Mutational trials of a nanobody against a Helicobacter DUF2190 family protein

The target was a DUF2190 family protein from Helicobacter.

Target sequence: MFQDEVRATQALGVAGEPSKAIHSYYNTFAGLASDDNVKFGGFVFSSTDANAKEFEAVGANGGNILGICIKDRAFYGNGVSAAVPKGMPITICNAGNVYIETEKVAKRGQSVEVDTTTGEVTFADAAGANASGWYVVVGNATAAKGVIEISTAKL

Starting nanobody (VHH), numbered sequentially along the chain: QVQLQESGGGLVQAGGSLRLSCAASGNISGILVTGWYRQAPGKEREFVAGITREGRIYYADSVKGRFTISRDNAKNTVYLQMNSLKPEDTAVYYCAVLLRLSSGGREAEVYWGQGTQVTVSS

The two are predicted to dock like this:
Amino acid sequence: MFQDEVRATQALGVAGEPSKAIHSYYNTFAGLASDDNVKFGGFVFSSTDANAKEFEAVGANGGNILGICIKDRAFYGNGVSAAVPKGMPITICNAGNVYIETEKVAKRGQSVEVDTTTGEVTFADAAGANASGWYVVVGNATAAKGVIEISTAKL
Amino acid sequence: QVQLQESGGGLVQAGGSLRLSCAASGNISGILVTGWYRQAPGKEREFVAGITREGRIYYADSVKGRFTISRDNAKNTVYLQMNSLKPEDTAVYYCAVLLRLSSGGREAEVYWGQGTQVTVSS
């Protein structure tokens, strides 16, 4: 019986944290939370406001997918509120492995699909029109709220 | 590269005032946003106030009406005037900037100051 292994799998990490997998290559850049919909572990999008600057990122009603808003040491907290206030500088990961939270069943190898209007994340066996360029590395067993690991490296 | 130096922290009685300063040096022409953040012991770091290069200002709800952010472009310094201070305002206050890394580029990074302690006694 692999109780320690099961517990380690169930306690993957905190949503919005980079995975500690040594084989992952991370690429991150900074942005500014420019609406009230940005959250750690959530996807962020370019702003569609005609006057928006390229560093502005939104969590809904967005244009292009920029990546995932991640925590760094500067925002560290054990019981972190997911909400990122408008005006806060953020770190956006567009390559690597990240933990995210979901209420949906996600299986290893599925494409992570994201609706840029709502920020809703879904999972599909093949990349569709809403493909984010991220894939499930470690999924979940049931549609219970939990943490999964996703990556820009397809398995 | 940009260097940030916070100053103006200290011990003050409840109801009192302090003015924090964040002086920027180095590659300051790329600064897009300057903000103030605070962290109390055992708490998460939280947003306090921010000002964009174009002069747009944001405040956390908890400080609206009491705190004022401003900027002196000649001194490359952003200020946080803190009035009507309460014991719950006790924290280390950090200045941070969102910095564009190159002219014409889209990449930016966040740079943090070292922080300055504000202690409000009852």

All structures and binding effects were computed, not measured, and remain to be tested experimentally.

Trial 1 combined L98D and R100K in the binder's CDR3 loop. Leu98 had rested against target Ala30, Gly31 and Leu32, and Arg100 had formed a salt bridge with target Glu54. The pair was predicted to be damaging. No reliable pose emerged, possibly because aspartate brought a charge to a nonpolar patch.

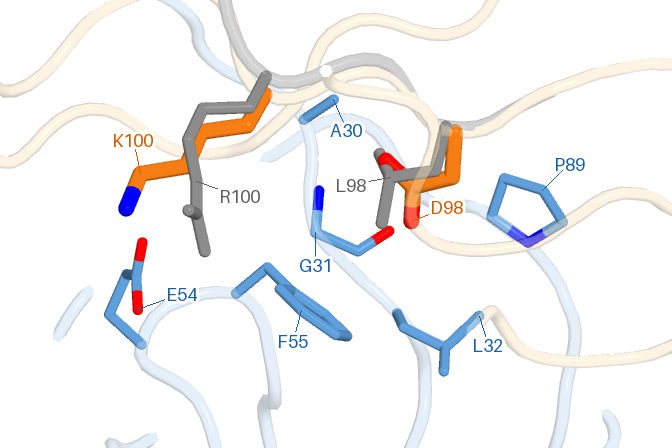
L98D and R100K overlaid on the earlier pose, with old side chains gray, new ones orange and target residues, including Leu32 and Glu54, blue. Here and below, any dashes link polar atoms that lie close in one sampled model; the text goes by what most predictions agree on, which may be fewer bonds.

Trial 2 made L98G, A108Y and V110F in CDR3. Alongside the Leu98 contacts, binder Ala108 had shared a backbone hydrogen bond with target Ala30, and Val110 had touched target Pro89. Predicted affinity decreased. The binder could not be placed confidently; removing the leucine side chain or adding two rings may have spoiled the fit.

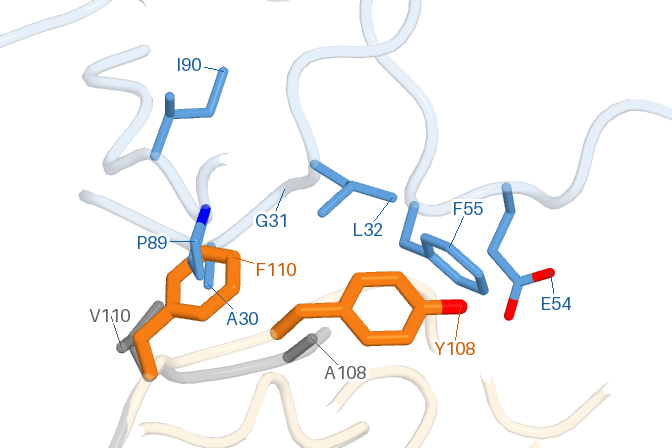
A108Y and V110F on the earlier pose, near target Ala30 and Pro89.

Trial 3 introduced L32K, E54R and L98M. Binder Leu32, in CDR1, had leaned on target Phe55, binder Glu54, in CDR2, had grazed target Lys53, and Leu98 had covered its nonpolar patch. The variant came out behind in the prediction, without a dependable pose. Repulsion between the new arginine and target Lys53 was one possible cause.

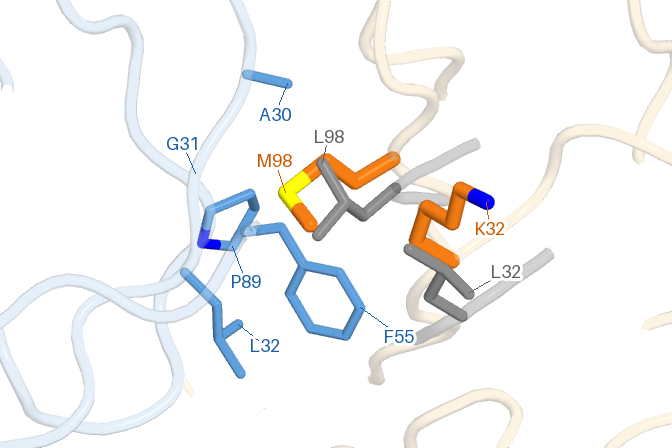
L98M and L32K near target Leu32 and Phe55.

Trial 4 applied L32V and R100V to the binder residues contacting target Phe55 and Glu54, respectively. The mutations were predicted to be tolerated, but were not retained. Both valines touched target Phe55, suggesting that nonpolar contact could stand in for the salt bridge.

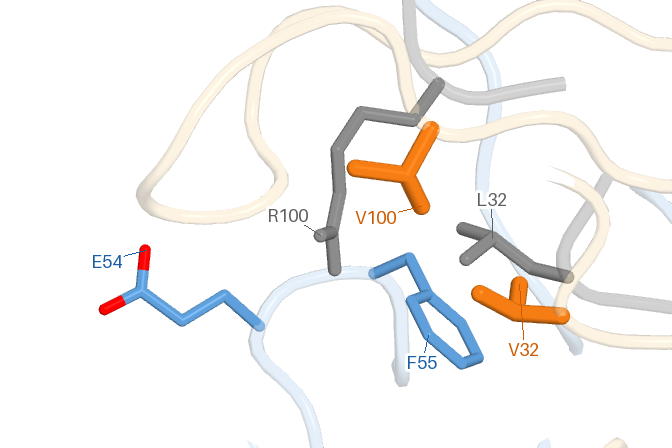
R100V and L32V near target Glu54 and Phe55.

Trial 5 paired L98A, facing target residues 30 to 32, with R106I, where a CDR3 arginine had lain against target Glu54. Predicted affinity decreased, and the pose was uncertain. Alanine may have left a gap, although its effect was not isolated.

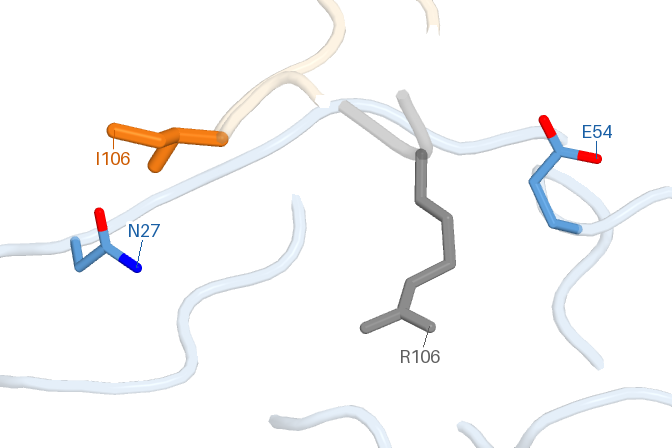
R106I on the earlier pose, near target Asn27 and Glu54.

Trial 6 comprised V33T, Y58N and L98V. Binder Val33, in CDR1, and Leu98 had both met target Leu32, while Tyr58, in CDR2, had contacted target Lys86. The combination was predicted to be damaging. With no trustworthy pose, poorer coverage by smaller or more polar side chains remained a conjecture.

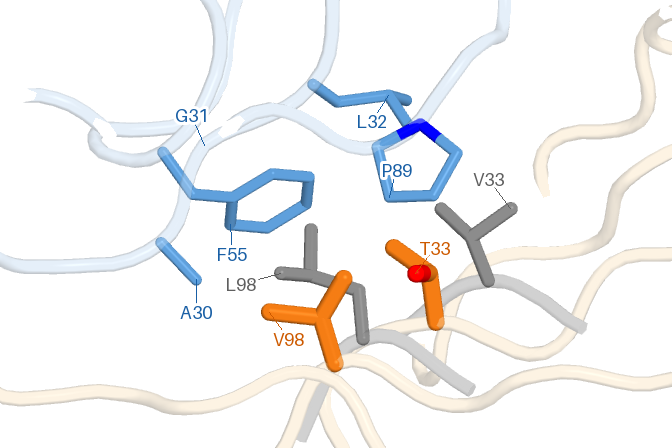
L98V and V33T near target Gly31 and Leu32.

Trial 7 made I57T in CDR2 and S103R in CDR3, where neither residue had consistently touched the target. Predicted affinity was about unchanged, and neither mutation was kept. Binder Tyr58 gained a hydrogen bond to target Glu56, but the new residues made no lasting contact, which probably explained their neutrality.

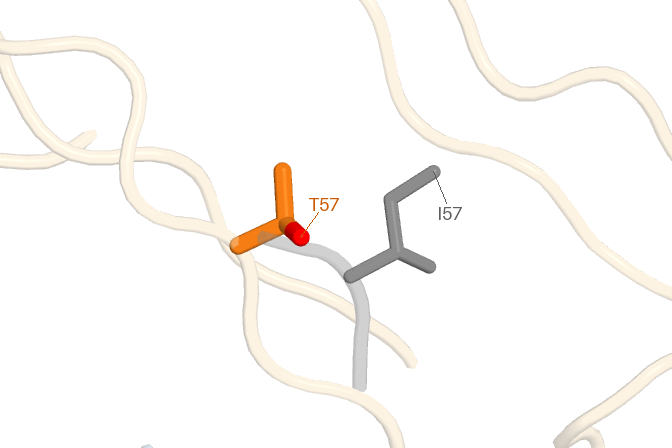
I57T, with no target residue close enough to draw.

Trial 8 combined L32W, A108L and E109L. Binder Leu32 had touched target Phe55, Ala108 had bonded to the backbone of target Ala30, and Glu109 had brushed the same alanine. The variant fell behind the running best in the prediction. No convincing pose was available to explain why.

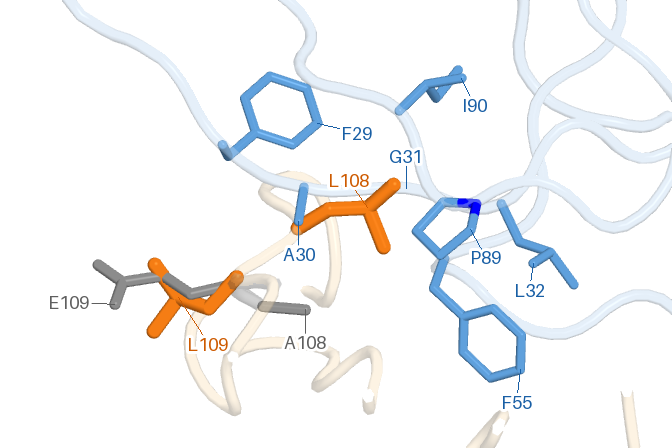
A108L and E109L on the earlier pose, near target Phe29 and Ala30.

Trial 9 used L32H and L98E to replace the binder leucines against target Phe55 and target residues 30 to 32, respectively. Predicted affinity decreased, and the starting design remained the running best. The pose was unresolved, but burying a carboxylate at position 98 may again have been costly.

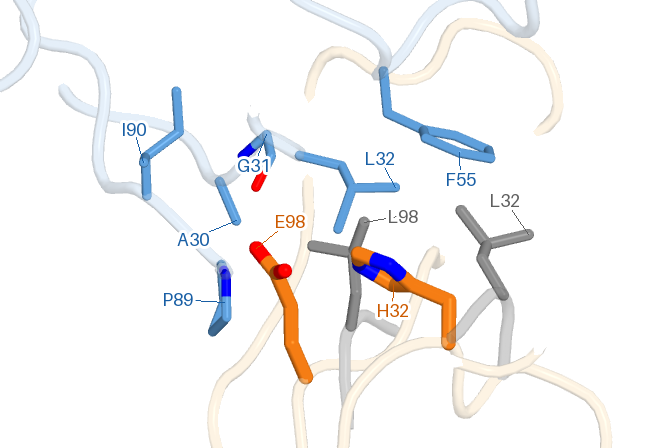
L98E and L32H near target Leu32 and Phe55.

Trial 10 tested Y58L and L99N. Binder Tyr58 had rested on target Lys86, whereas Leu99, in CDR3, had no regular partner. The pair was predicted to be tolerated and was not carried forward. Leu58 only skimmed target Leu32 and Lys86, and Asn99 stayed unengaged, suggesting that the tyrosine had contributed little.

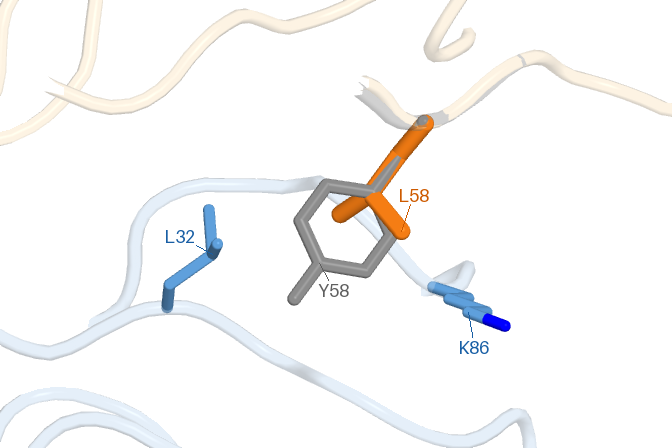
Y58L on the new pose, near target Leu32 and Lys86.

Trial 11 made the single mutation R106K, at the binder arginine beside target Glu54. It came out level in the prediction and was not kept. Lys106 contacted target Phe29, and binder Arg56 gained a salt bridge with target Asp49, apparently without net benefit.

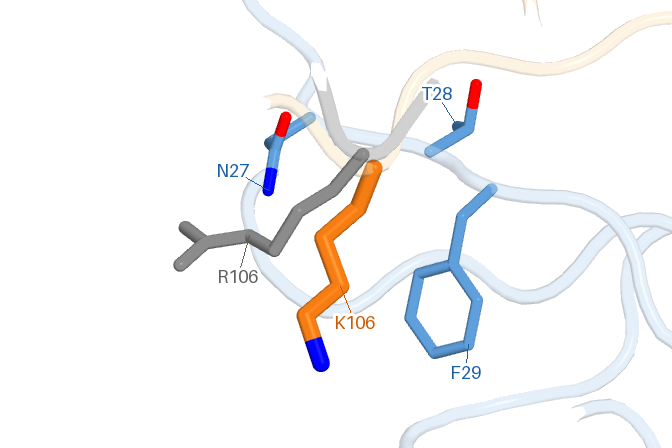
R106K on the new pose, near target Asn27, Thr28 and Phe29.

Trial 12 introduced V33W alone, where the binder's valine had touched target Leu32. It was predicted to be advantageous and became the running best. Trp33 kept that contact, reached target Pro89 and hydrogen-bonded to the backbone of target Gly87. Binder Val110 gained target Phe75, while binder Tyr37 and Leu98 lost target Pro89 and Gly31, respectively. The indole probably helped by offering both a broad nonpolar face and a hydrogen-bond donor.

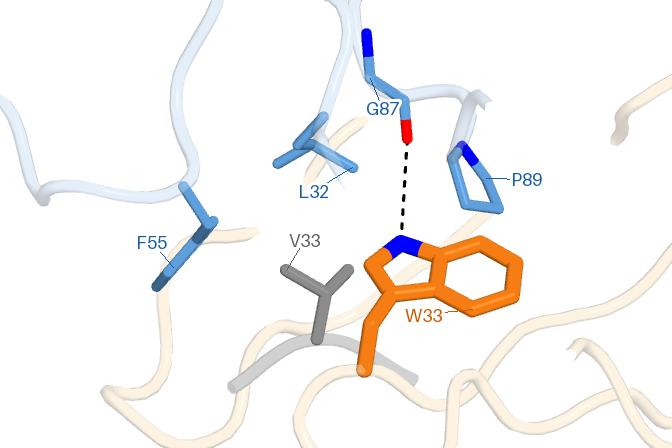
V33W near target Leu32, Phe55, Gly87 and Pro89.

Trial 13 added R106I and A108M to the Trp33 design, in which binder Arg106 had lain against target Phe29 and Ala108 had scarcely reached target Ala30. Predicted affinity increased greatly, and both mutations were carried forward. In a shifted pose, Ile106 only grazed target Phe29, while Met108 restored the backbone hydrogen bond and packed against target Ala30 and Phe55. Binder Trp33 traded target Pro89 for Phe55, and framework Tyr37 took over its bond to target Gly87. The flexible methionine may have completed a nonpolar cluster around target Phe55, though neither mutation was tested alone.

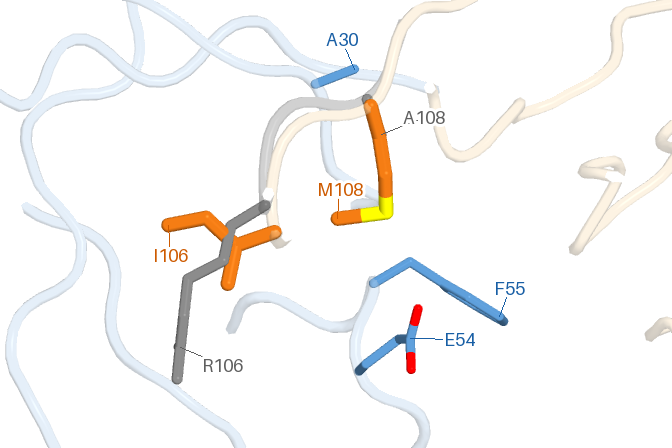
R106I and A108M on the new pose, near target Ala30 and Phe55.

Trial 14 combined L32R, Y58W and R100Y. In the running best, binder Leu32 had touched target Glu54 and Phe55, Tyr58 had lacked a steady partner, and Arg100 had formed a salt bridge with target Glu54. The variant came out ahead in the prediction and became the running best. Arg32 stayed against target Phe55, Tyr100 hydrogen-bonded to target Glu54, and Trp58 spread across target Leu32, Ser34, Glu56, Lys86 and Gly87. Binder Glu54 met target Lys53, and binder Arg56 gained a salt bridge to target Glu56 and a hydrogen bond to the backbone of target Asn51. Fuller CDR2 engagement plausibly explained the gain, but no single mutation could be credited.

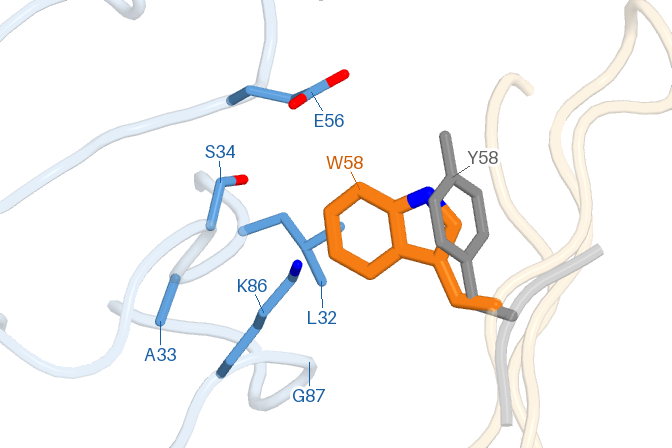
Y58W near target Leu32, Ser34, Glu56, Lys86 and Gly87.

Trial 15 made R56K, W58Y and M108P. Binder Arg56 had held target Asn51 and Glu56, Trp58 had covered the patch around target Lys86, and Met108 had touched target Ala30 and Phe55. The set was predicted to be severely damaging. Lys56 disengaged, Tyr58 merely brushed target Glu56, and Pro108 kept the backbone bond but lost target Phe55. Binder Tyr100 also lost its hydrogen bond. Preserving charge and aromatic character seemed insufficient when the side chains had less reach.

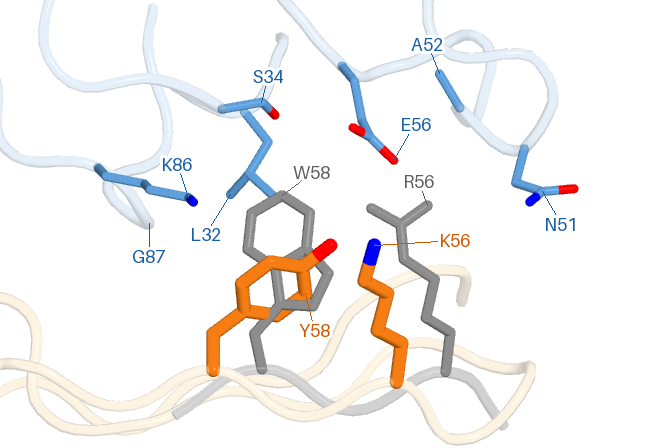
W58Y and R56K near target Asn51, Glu56 and Lys86.

Trial 16 introduced R32S, R56H and I106W. Binder Arg32 had contacted target Phe55, Arg56 had bonded to target Asn51 and Glu56, and Ile106 had no stable contact. Predicted affinity decreased sharply. The pose moved, Ser32 and His56 lost hold of the target, and Trp106 met target Pro18. The shorter residues probably could not span the distances bridged by the arginines.

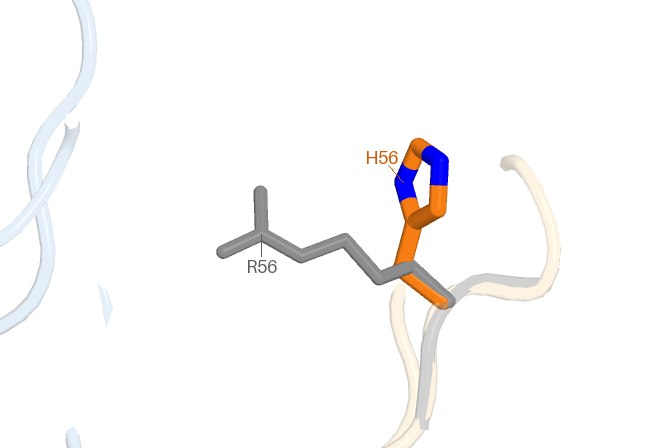
R56H on the new pose, with no target residue close enough to draw.

Trial 17 paired R56L and W58F, at the CDR2 residues that had engaged target Glu56 and the surrounding surface. The variant came out far behind in the prediction and gave no reliable pose. Leucine's inability to form the arginine's polar bonds and phenylalanine's smaller ring may both have contributed.

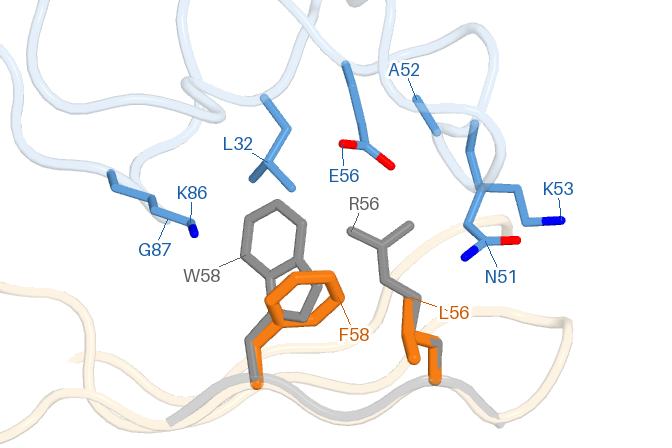
W58F and R56L on the earlier pose, near target Asn51, Glu56 and Lys86.

The overall best was the trial 14 design, carrying L32R, V33W, Y58W, R100Y, R106I and A108M. Its predicted affinity was far above that of the start, and its interface was modelled with moderate confidence.

Final sequence: QVQLQESGGGLVQAGGSLRLSCAASGNISGIRWTGWYRQAPGKEREFVAGITREGRIWYADSVKGRFTISRDNAKNTVYLQMNSLKPEDTAVYYCAVLLYLSSGGIEMEVYWGQGTQVTVSS

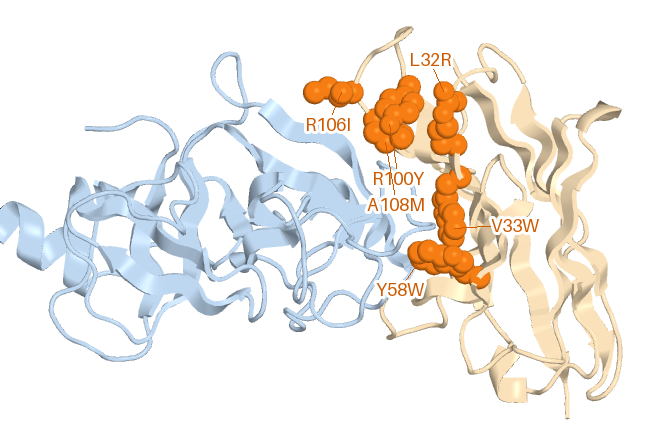
The final complex, with the target pale blue, the binder pale orange and the mutated side chains as orange spheres.

The predictions favored nonpolar coverage of target Ala30, Leu32, Phe55 and Pro89 by binder Trp33, Leu98 and Met108, with a backbone hydrogen bond from position 108 and support from binder Val110 and framework Tyr37, Phe47 and Trp112. In CDR2, they favored a broad tryptophan ring at 58 and an arginine at 56 reaching target Asn51 and Glu56, while binder Glu54 paired with target Lys53. Of the retained mutations, only V33W was shown to be favorable in isolation. Binder positions 32, 100 and 106 accepted several kinds of side chain. The predictions argued against replacing Leu98 or shortening Arg56 and Trp58, although those changes were always tried alongside others.